Redesigning a nanobody against the immunity protein Imm1

The target was the immunity protein Imm1 from Actinomycetes: MSREPVLRATSESGDVILDPSEDALFMMFEDLEAGDSTYLIVESLTDATGQTYAQSARNDDGTYIVEYRDGRPDRHFGADAQDMRTAHSLIAGWACEIPGWREDVTWRPVSF

The starting binder was a nanobody (VHH): QVQLQESGGGLEQPGGSLRLSCATSGVTSGIKTIGWYRQAPGKQRELVATFNEGGITNYADFVEGRFTISRDNAKNTVYLQMNGLRPEDTAVYYCHALKLVRIRGLMKDYWGQGTQVTVSS

This is the structural model for those sequences.
Amino acid sequence: MSREPVLRATSESGDVILDPSEDALFMMFEDLEAGDSTYLIVESLTDATGQTYAQSARNDDGTYIVEYRDGRPDRHFGADAQDMRTAHSLIAGWACEIPGWREDVTWRPVSF
Amino acid sequence: QVQLQESGGGLEQPGGSLRLSCATSGVTSGIKTIGWYRQAPGKQRELVATFNEGGITNYADFVEGRFTISRDNAKNTVYLQMNGLRPEDTAVYYCHALKLVRIRGLMKDYWGQGTQVTVSS
């Protein structure tokens, strides 16, 4: 089966994963946890404006920055995830449309 | 990091034309999209037109073929040619870049100061 990819995950190394699974995203988070990469970004390829994406990076204290943008720069939200598993759950929930990711943490608007 | 400077705004009559310019300077690597947003008083800032990193353009529906985004890479400048201006186009127009900042590893927004476009009623 062939169809146009709808998501693109990238990391610091420039490696690209199209339509990443929950497990593929978990492996990318393992790289962050190990210090082998500094960030990951998942972009919606169906939004030609480039304004639909989610991203995460690991803080020095072991918490994670998690952010998503919902189609417009003024609809950009962030949370600090306590650990890798929480950050993965949020990014995978966003990417794979798994219910609960919006409600599982308190999202705050990120000012520009 | 990157700085964006708009120019070319002003007062026009309905049906008139303006050309906006956005000069980019500083660290321009990592730009994923660059283009124009506008904000009228009391309204939310809204997309007008963008380029992505592959050079593909995207226009908001309200543009209706009246505006054209273009770029001159030698001058590091992005333009918005605005034709068929209407009173509802009255707004501050902002140059916007979405850039991957490798030091932090996150996408960041950069905005110019804005240029006023006023179309008389």

The site lay across target strands bearing Arg8, Ile41, Glu43, Tyr53, Gln55 and Arg69, with loop residues such as Tyr39, Thr49, Pro73 and Phe112 around them. At the start, the binder's CDR3 loop supplied much of the contact through Leu98, Leu100, Arg102, Leu106, Met107 and Asp109. Its Lys32 in CDR1 and Glu53 in CDR2 formed salt bridges, and several framework residues met the target's loops. Numbering runs sequentially along each chain and follows no antibody scheme.

All structures and outcomes here were computed, and no affinity was measured. Each round applied one or more substitutions to the working design, the best variant so far, and compared the result with it.

Round 1. Per the model, binding after D109K moved downward relative to the starting design. Asp109 in CDR3 had formed a salt bridge with target Arg69. With lysine there, the binder adopted a different pose, in which Lys109 paired with target Asp80 and lay against target Asn59, with a backbone hydrogen bond to it. A positive charge facing Arg69 probably disfavored the original arrangement.

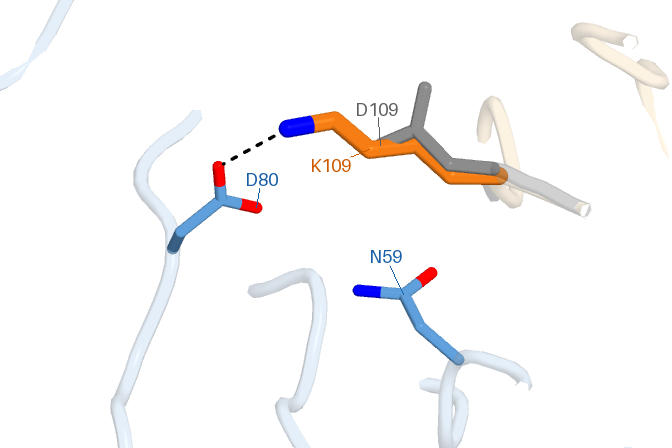
D109K with target Asn59 and Asp80, the old binder laid onto the new pose; close-ups show the old side chain in gray, the new one in orange and target residues in blue. Dashes in these pictures mark polar contacts in a single prediction; the text follows the consensus of the predictions, so the two can differ.

Round 2. The M107E variant was predicted to bind far less tightly than the working design. Met107 in CDR3 had rested on target Ile41, Glu43, Tyr53 and Gln55, and its backbone had hydrogen-bonded to Gln55. The variant could not be placed reliably. A likely reason is that a carboxylate is costly to bury on a partly nonpolar patch, especially beside another glutamate.

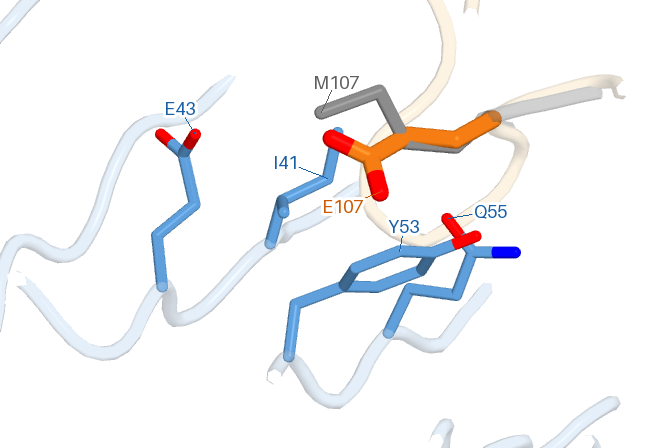
M107E laid onto the earlier pose, with target Ile41, Glu43, Tyr53 and Gln55.

Round 3. L98I in the binder's CDR3 weakened modelled binding. Leucine had leaned on target Tyr53, whereas isoleucine only grazed target Gly50, Gln51 and Arg69. Binder Met107 also lost its packing with target Gln55, as did binder Trp111 with target Phe112. New contacts, from binder Tyr37 to target Gln51 and from binder Lys108 to Phe112, did not compensate. Branching closer to the backbone seemed to give a poorer fit to the tyrosine ring.

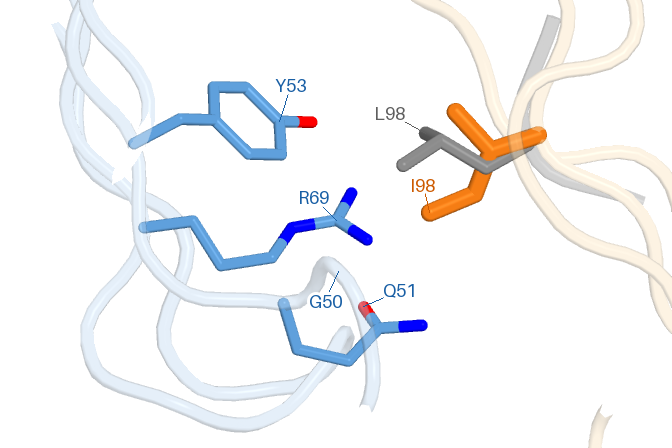
L98I with target Gly50, Gln51, Tyr53 and Arg69.

Round 4. According to the prediction, the D109Y variant bound far worse than the working design. Tyrosine removed the charge that had paired with target Arg69 and added a bulky ring. Either could have mattered, and no trustworthy pose emerged to show new contacts.

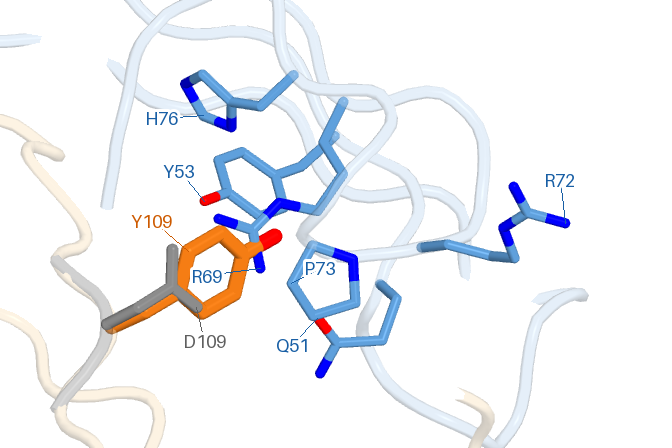
D109Y laid onto the earlier pose, near target Tyr53, Arg69 and Pro73.

Round 5. In mutant G105I, computed binding was greatly diminished. Gly105 in CDR3 had only brushed target Tyr39 and Ile41, yet the model found no dependable placement for the variant. Glycine fits tight spaces and allows unusual backbone angles, so it may have served the loop's shape more than any contact.

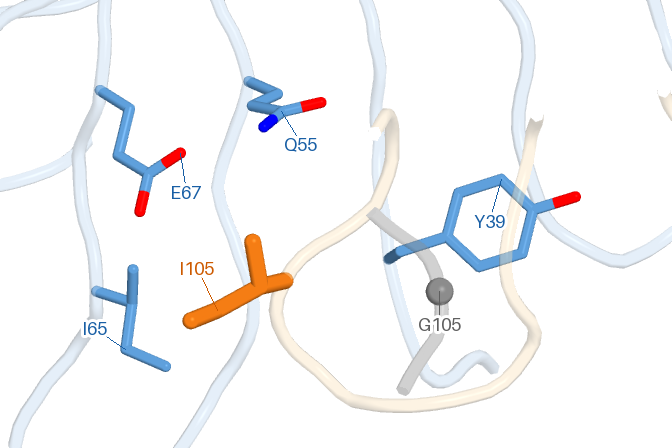
G105I laid onto the earlier pose, with target Tyr39, Gln55, Ile65 and Glu67.

Round 6. The combination of G105P and D109K hurt predicted binding severely. It put a rigid proline near target Tyr39 and Ile41 and reversed the charge facing target Arg69, and the resulting pose was uncertain. D109K had already been unfavorable alone, while proline's own effect was not isolated.

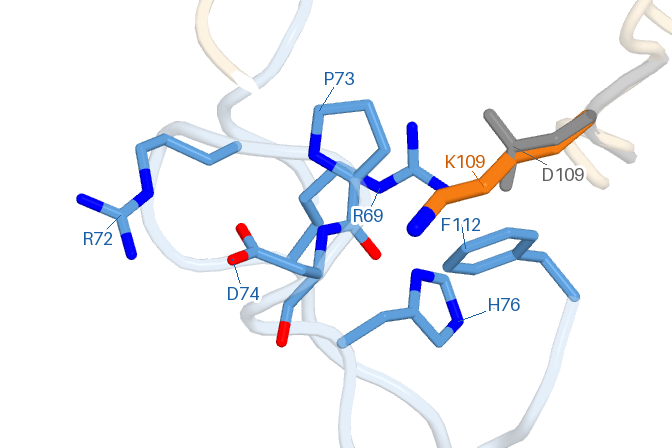
D109K in the double variant, laid onto the earlier pose near target Arg69, Pro73 and Phe112.

Round 7. With D109W, modelled binding moved sharply downward. Tryptophan could not reproduce the salt bridge to target Arg69, and the complex had no convincing geometry. Lysine, tyrosine and tryptophan had all fared poorly here, suggesting that the position needed a small acidic side chain.

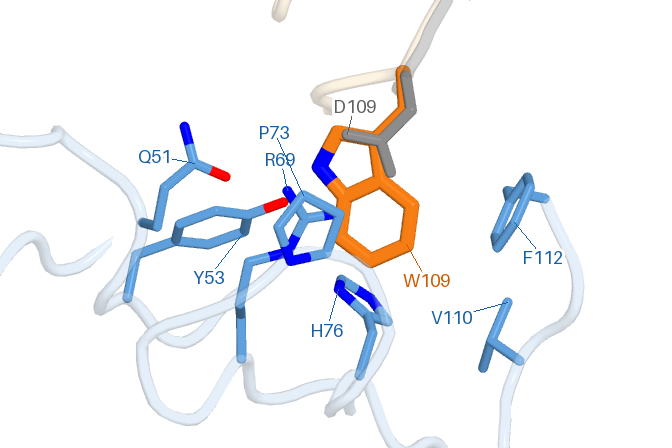
D109W laid onto the earlier pose, near target Tyr53, Arg69, His76 and Phe112.

Round 8. The variant carrying G105E and M107G was expected to bind far less tightly than the working design. It added a charge near target Tyr39 and removed the side chain that had covered target Ile41 and Tyr53. No reliable pose resulted, and the two effects could not be separated. The starting sequence remained the working design.

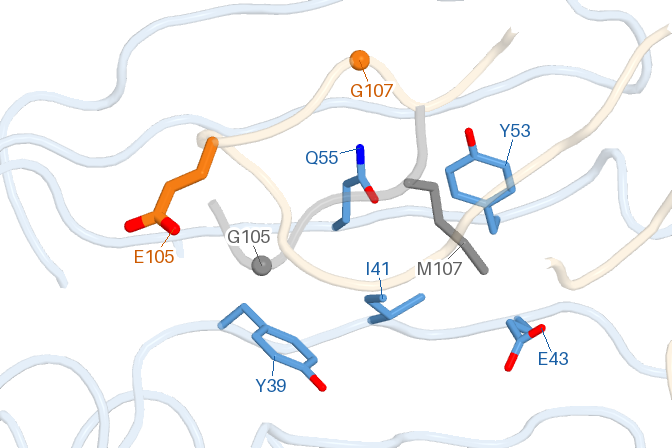
M107G and G105E laid onto the earlier pose, near target Tyr39, Ile41, Tyr53 and Gln55.

Round 9. M107L strengthened predicted binding and was carried forward. Leucine kept methionine's contacts with target Ile41 and Tyr53 and the backbone hydrogen bond to target Gln55, but no longer packed against target Glu43 or Gln55. The gain therefore did not come from reaching more residues. Being less flexible, leucine may have given up less freedom in settling onto the nonpolar part of the patch.

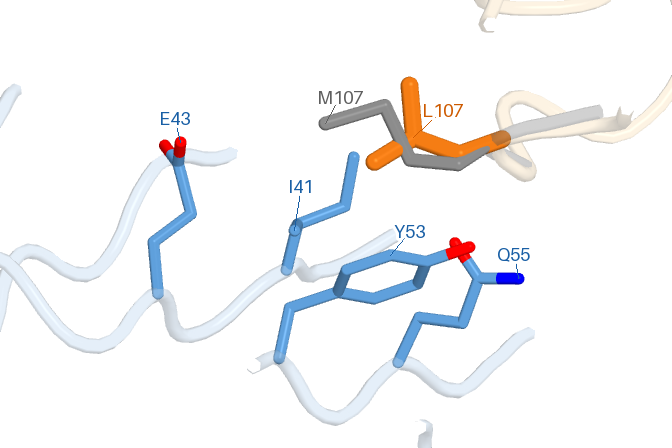
M107L with target Ile41, Glu43, Tyr53 and Gln55.

Round 10. According to the prediction, the G105N variant bound worse than the working design. Where glycine had skimmed target Tyr39 and Ile41, asparagine lay against target Thr38 and hydrogen-bonded to it. The added contact did not explain the decline, which again suggested a cost to the loop of losing glycine.

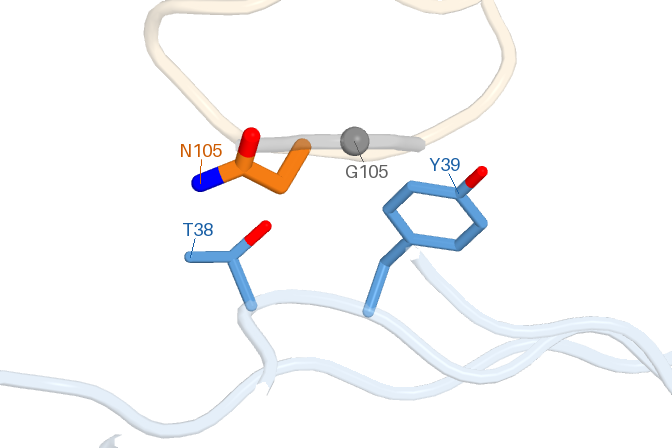
G105N with target Thr38 and Tyr39.

Round 11. In the mutant with E53S and H96S, computed binding was much diminished. Binder Glu53 had formed a salt bridge with target Arg8, and His96 in CDR3 had lightly touched target Gln51 and Pro73. Neither serine held a consistent contact. Although binder Lys108 reached target Phe112, binder Thr33, Arg45 and Leu106 lost contacts with target Gln51, Phe112 and Ala57, respectively. The missing salt bridge was a plausible cause, but neither substitution was tested alone.

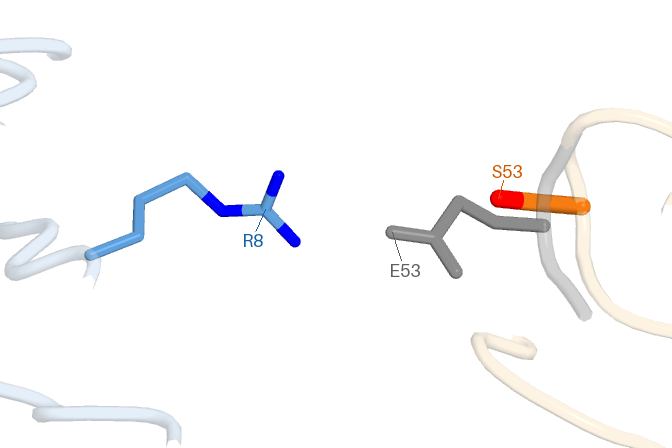
E53S with target Arg8.

Round 12. The L100Q change helped predicted binding and joined the working design. Leu100 in CDR3 had simply rested against target Tyr39. Glutamine hydrogen-bonded to that residue and also packed against target Ile41. An amide on a short nonpolar stem apparently suited this mixed surface better than a purely hydrophobic side chain.

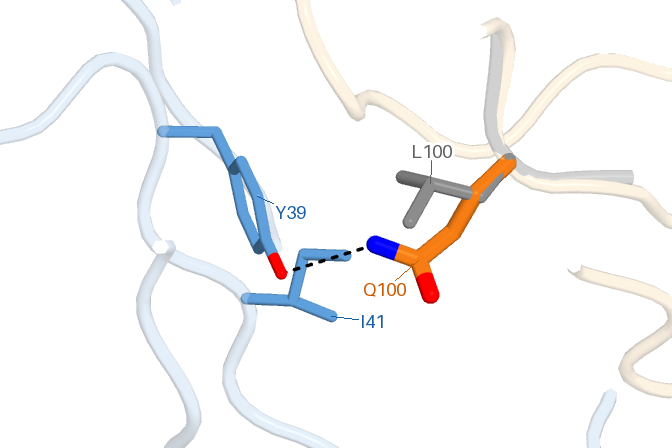
L100Q with target Tyr39 and Ile41.

Round 13. Per the model, binding after R104G and K108H moved upward, and both CDR3 substitutions were kept. Arg104 had hydrogen-bonded to target Asn59, while glycine made only glancing contact with target Thr38 and Tyr39. Lys108 had lacked a stable partner, while histidine settled against target Phe112. Ring packing, a freer loop or reduced positive charge could each have helped, so neither substitution could be credited alone.

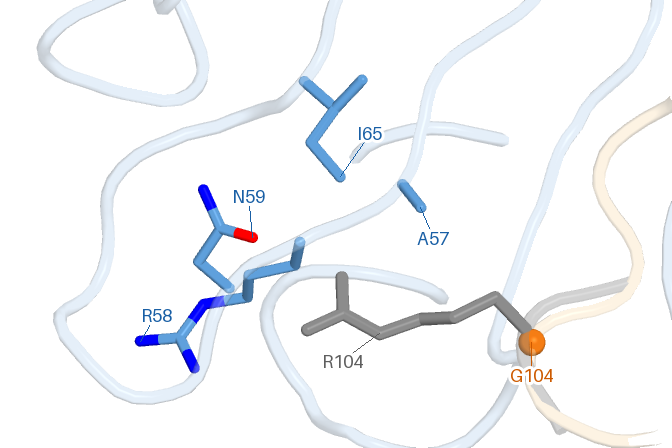
R104G with target Ala57, Arg58, Asn59 and Ile65.

Round 14. The variant with L107M and H108Y was predicted to bind far less tightly than the working design. Methionine retained leucine's contacts with target Ile41, Tyr53 and Gln55, and tyrosine met target Phe112 as histidine had. The contacts thus left the drop unexplained. Round 9 suggested that methionine contributed, but tyrosine's share was unknown.

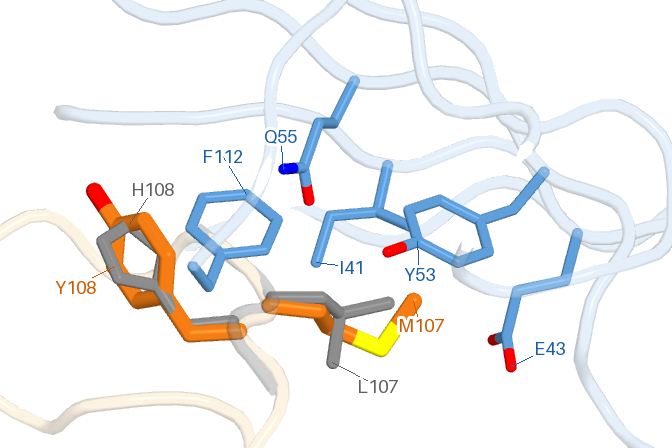
L107M and H108Y with target Ile41, Tyr53, Gln55 and Phe112.

Round 15. T33A in CDR1 left modelled binding about as it was, and was not adopted. Threonine's hydrogen bond to target Gln51 gave way to faint contact with target Thr49 and Gln51. Meanwhile, binder Asn52 gained a hydrogen bond to the backbone of target Ala48, and binder Asn58 packed against Thr49, perhaps offsetting the loss.

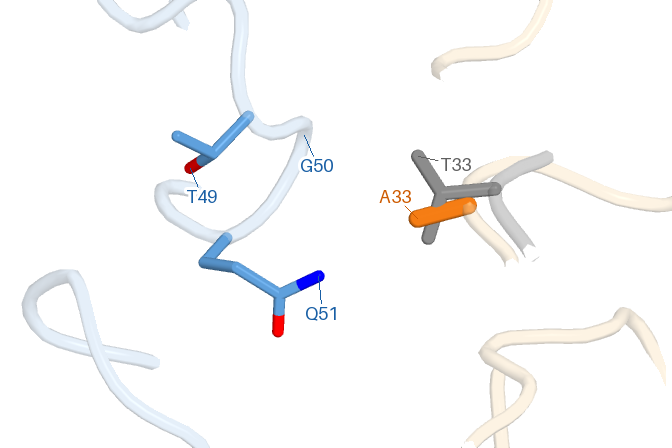
T33A with target Thr49, Gly50 and Gln51.

Round 16. According to the prediction, the N58V variant bound better than the working design, which it replaced. Asn58 in CDR2 had scarcely reached target Ala48 and Thr49. Valine sat against Ala48, and binder Asn52 gained a hydrogen bond to that residue's backbone. A compact nonpolar side chain was probably a better partner for the small alanine.

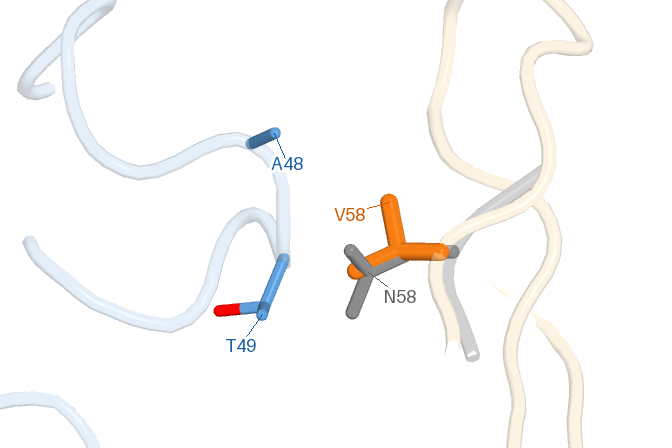
N58V with target Ala48 and Thr49.

Round 17. In the mutant with G105H and L107M, computed binding was greatly diminished. Histidine packed against target Tyr39, which glycine had only brushed. Methionine kept leucine's contacts and added target Glu43, and binder His96 came to rest on target Pro73. These additions did not account for the drop, though it agreed with the earlier preferences for Gly105 and Leu107.

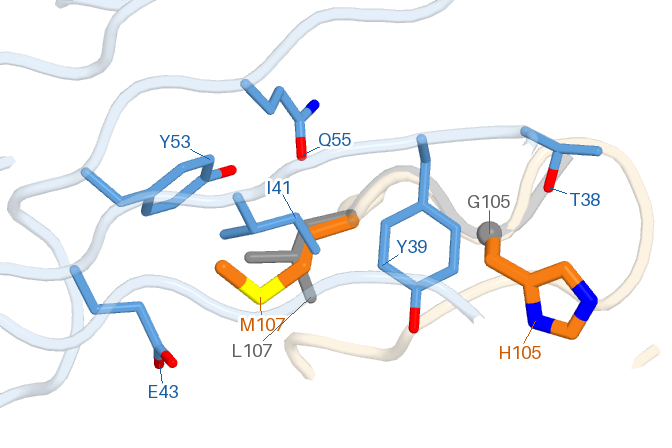
L107M and G105H with target Tyr39, Ile41, Glu43 and Tyr53.

Round 18. Together, E53M and L106I hurt predicted binding, and were not kept. Methionine lay against target Glu43 and Gly50, removing a like-charge encounter with Glu43 but also the salt bridge to target Arg8. Isoleucine kept leucine's contact with target Gln55 and traded target Ala57 for Ile65. Elsewhere, binder Asn52 gained packing with target Thr49, binder Lys32 no longer sat close to Arg8, and binder Gln100 lost its contact with target Ile41. As in round 11, the lost salt bridge was a possible but unisolated cause.

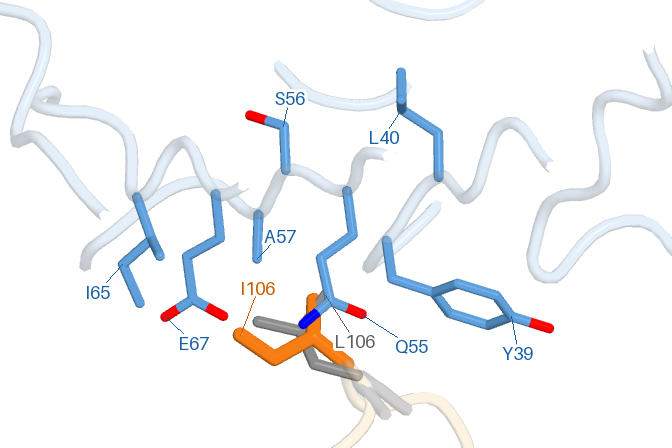
L106I with target Gln55, Ala57 and Ile65.

The best design overall came from round 16 and carried N58V, L100Q, R104G, M107L and K108H. It was predicted to bind far better than the start, with a confidently modelled interface.

Final sequence: QVQLQESGGGLEQPGGSLRLSCATSGVTSGIKTIGWYRQAPGKQRELVATFNEGGITVYADFVEGRFTISRDNAKNTVYLQMNGLRPEDTAVYYCHALKQVRIGGLLHDYWGQGTQVTVSS

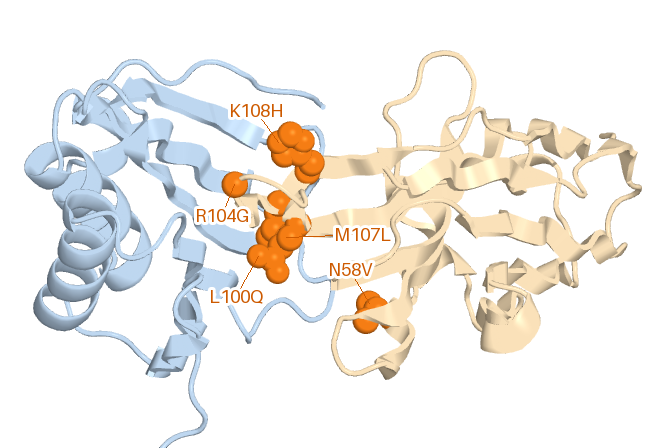
The whole final complex, with the target in pale blue, the binder in pale orange and side chains that differ from the start as orange spheres.

Against Imm1, the predictions favored a CDR3 fitted closely to the strands. Binder Leu98 covered target Tyr53, binder Leu107 covered target Ile41 and Tyr53 while its backbone bonded to Gln55, and binder Leu106 lay on target Gln55 and Ala57. Around these leucines, they favored binder Asp109 opposite target Arg69, the hydrogen-bonding Gln100 beside target Tyr39, and glycine at binder position 105. Binder Gly104 and His108, the latter against target Phe112, were supported only as a pair. In CDR2, they favored the compact, nonpolar Val58 against target Ala48 and, less certainly, the acidic Glu53 opposite target Arg8.

The predictions disfavored a positive or bulky aromatic residue at binder position 109, glutamate or a return to methionine at 107, isoleucine at 98, and every variant that replaced Gly105. Suitable shape and charge appeared to matter more than simply adding contacts.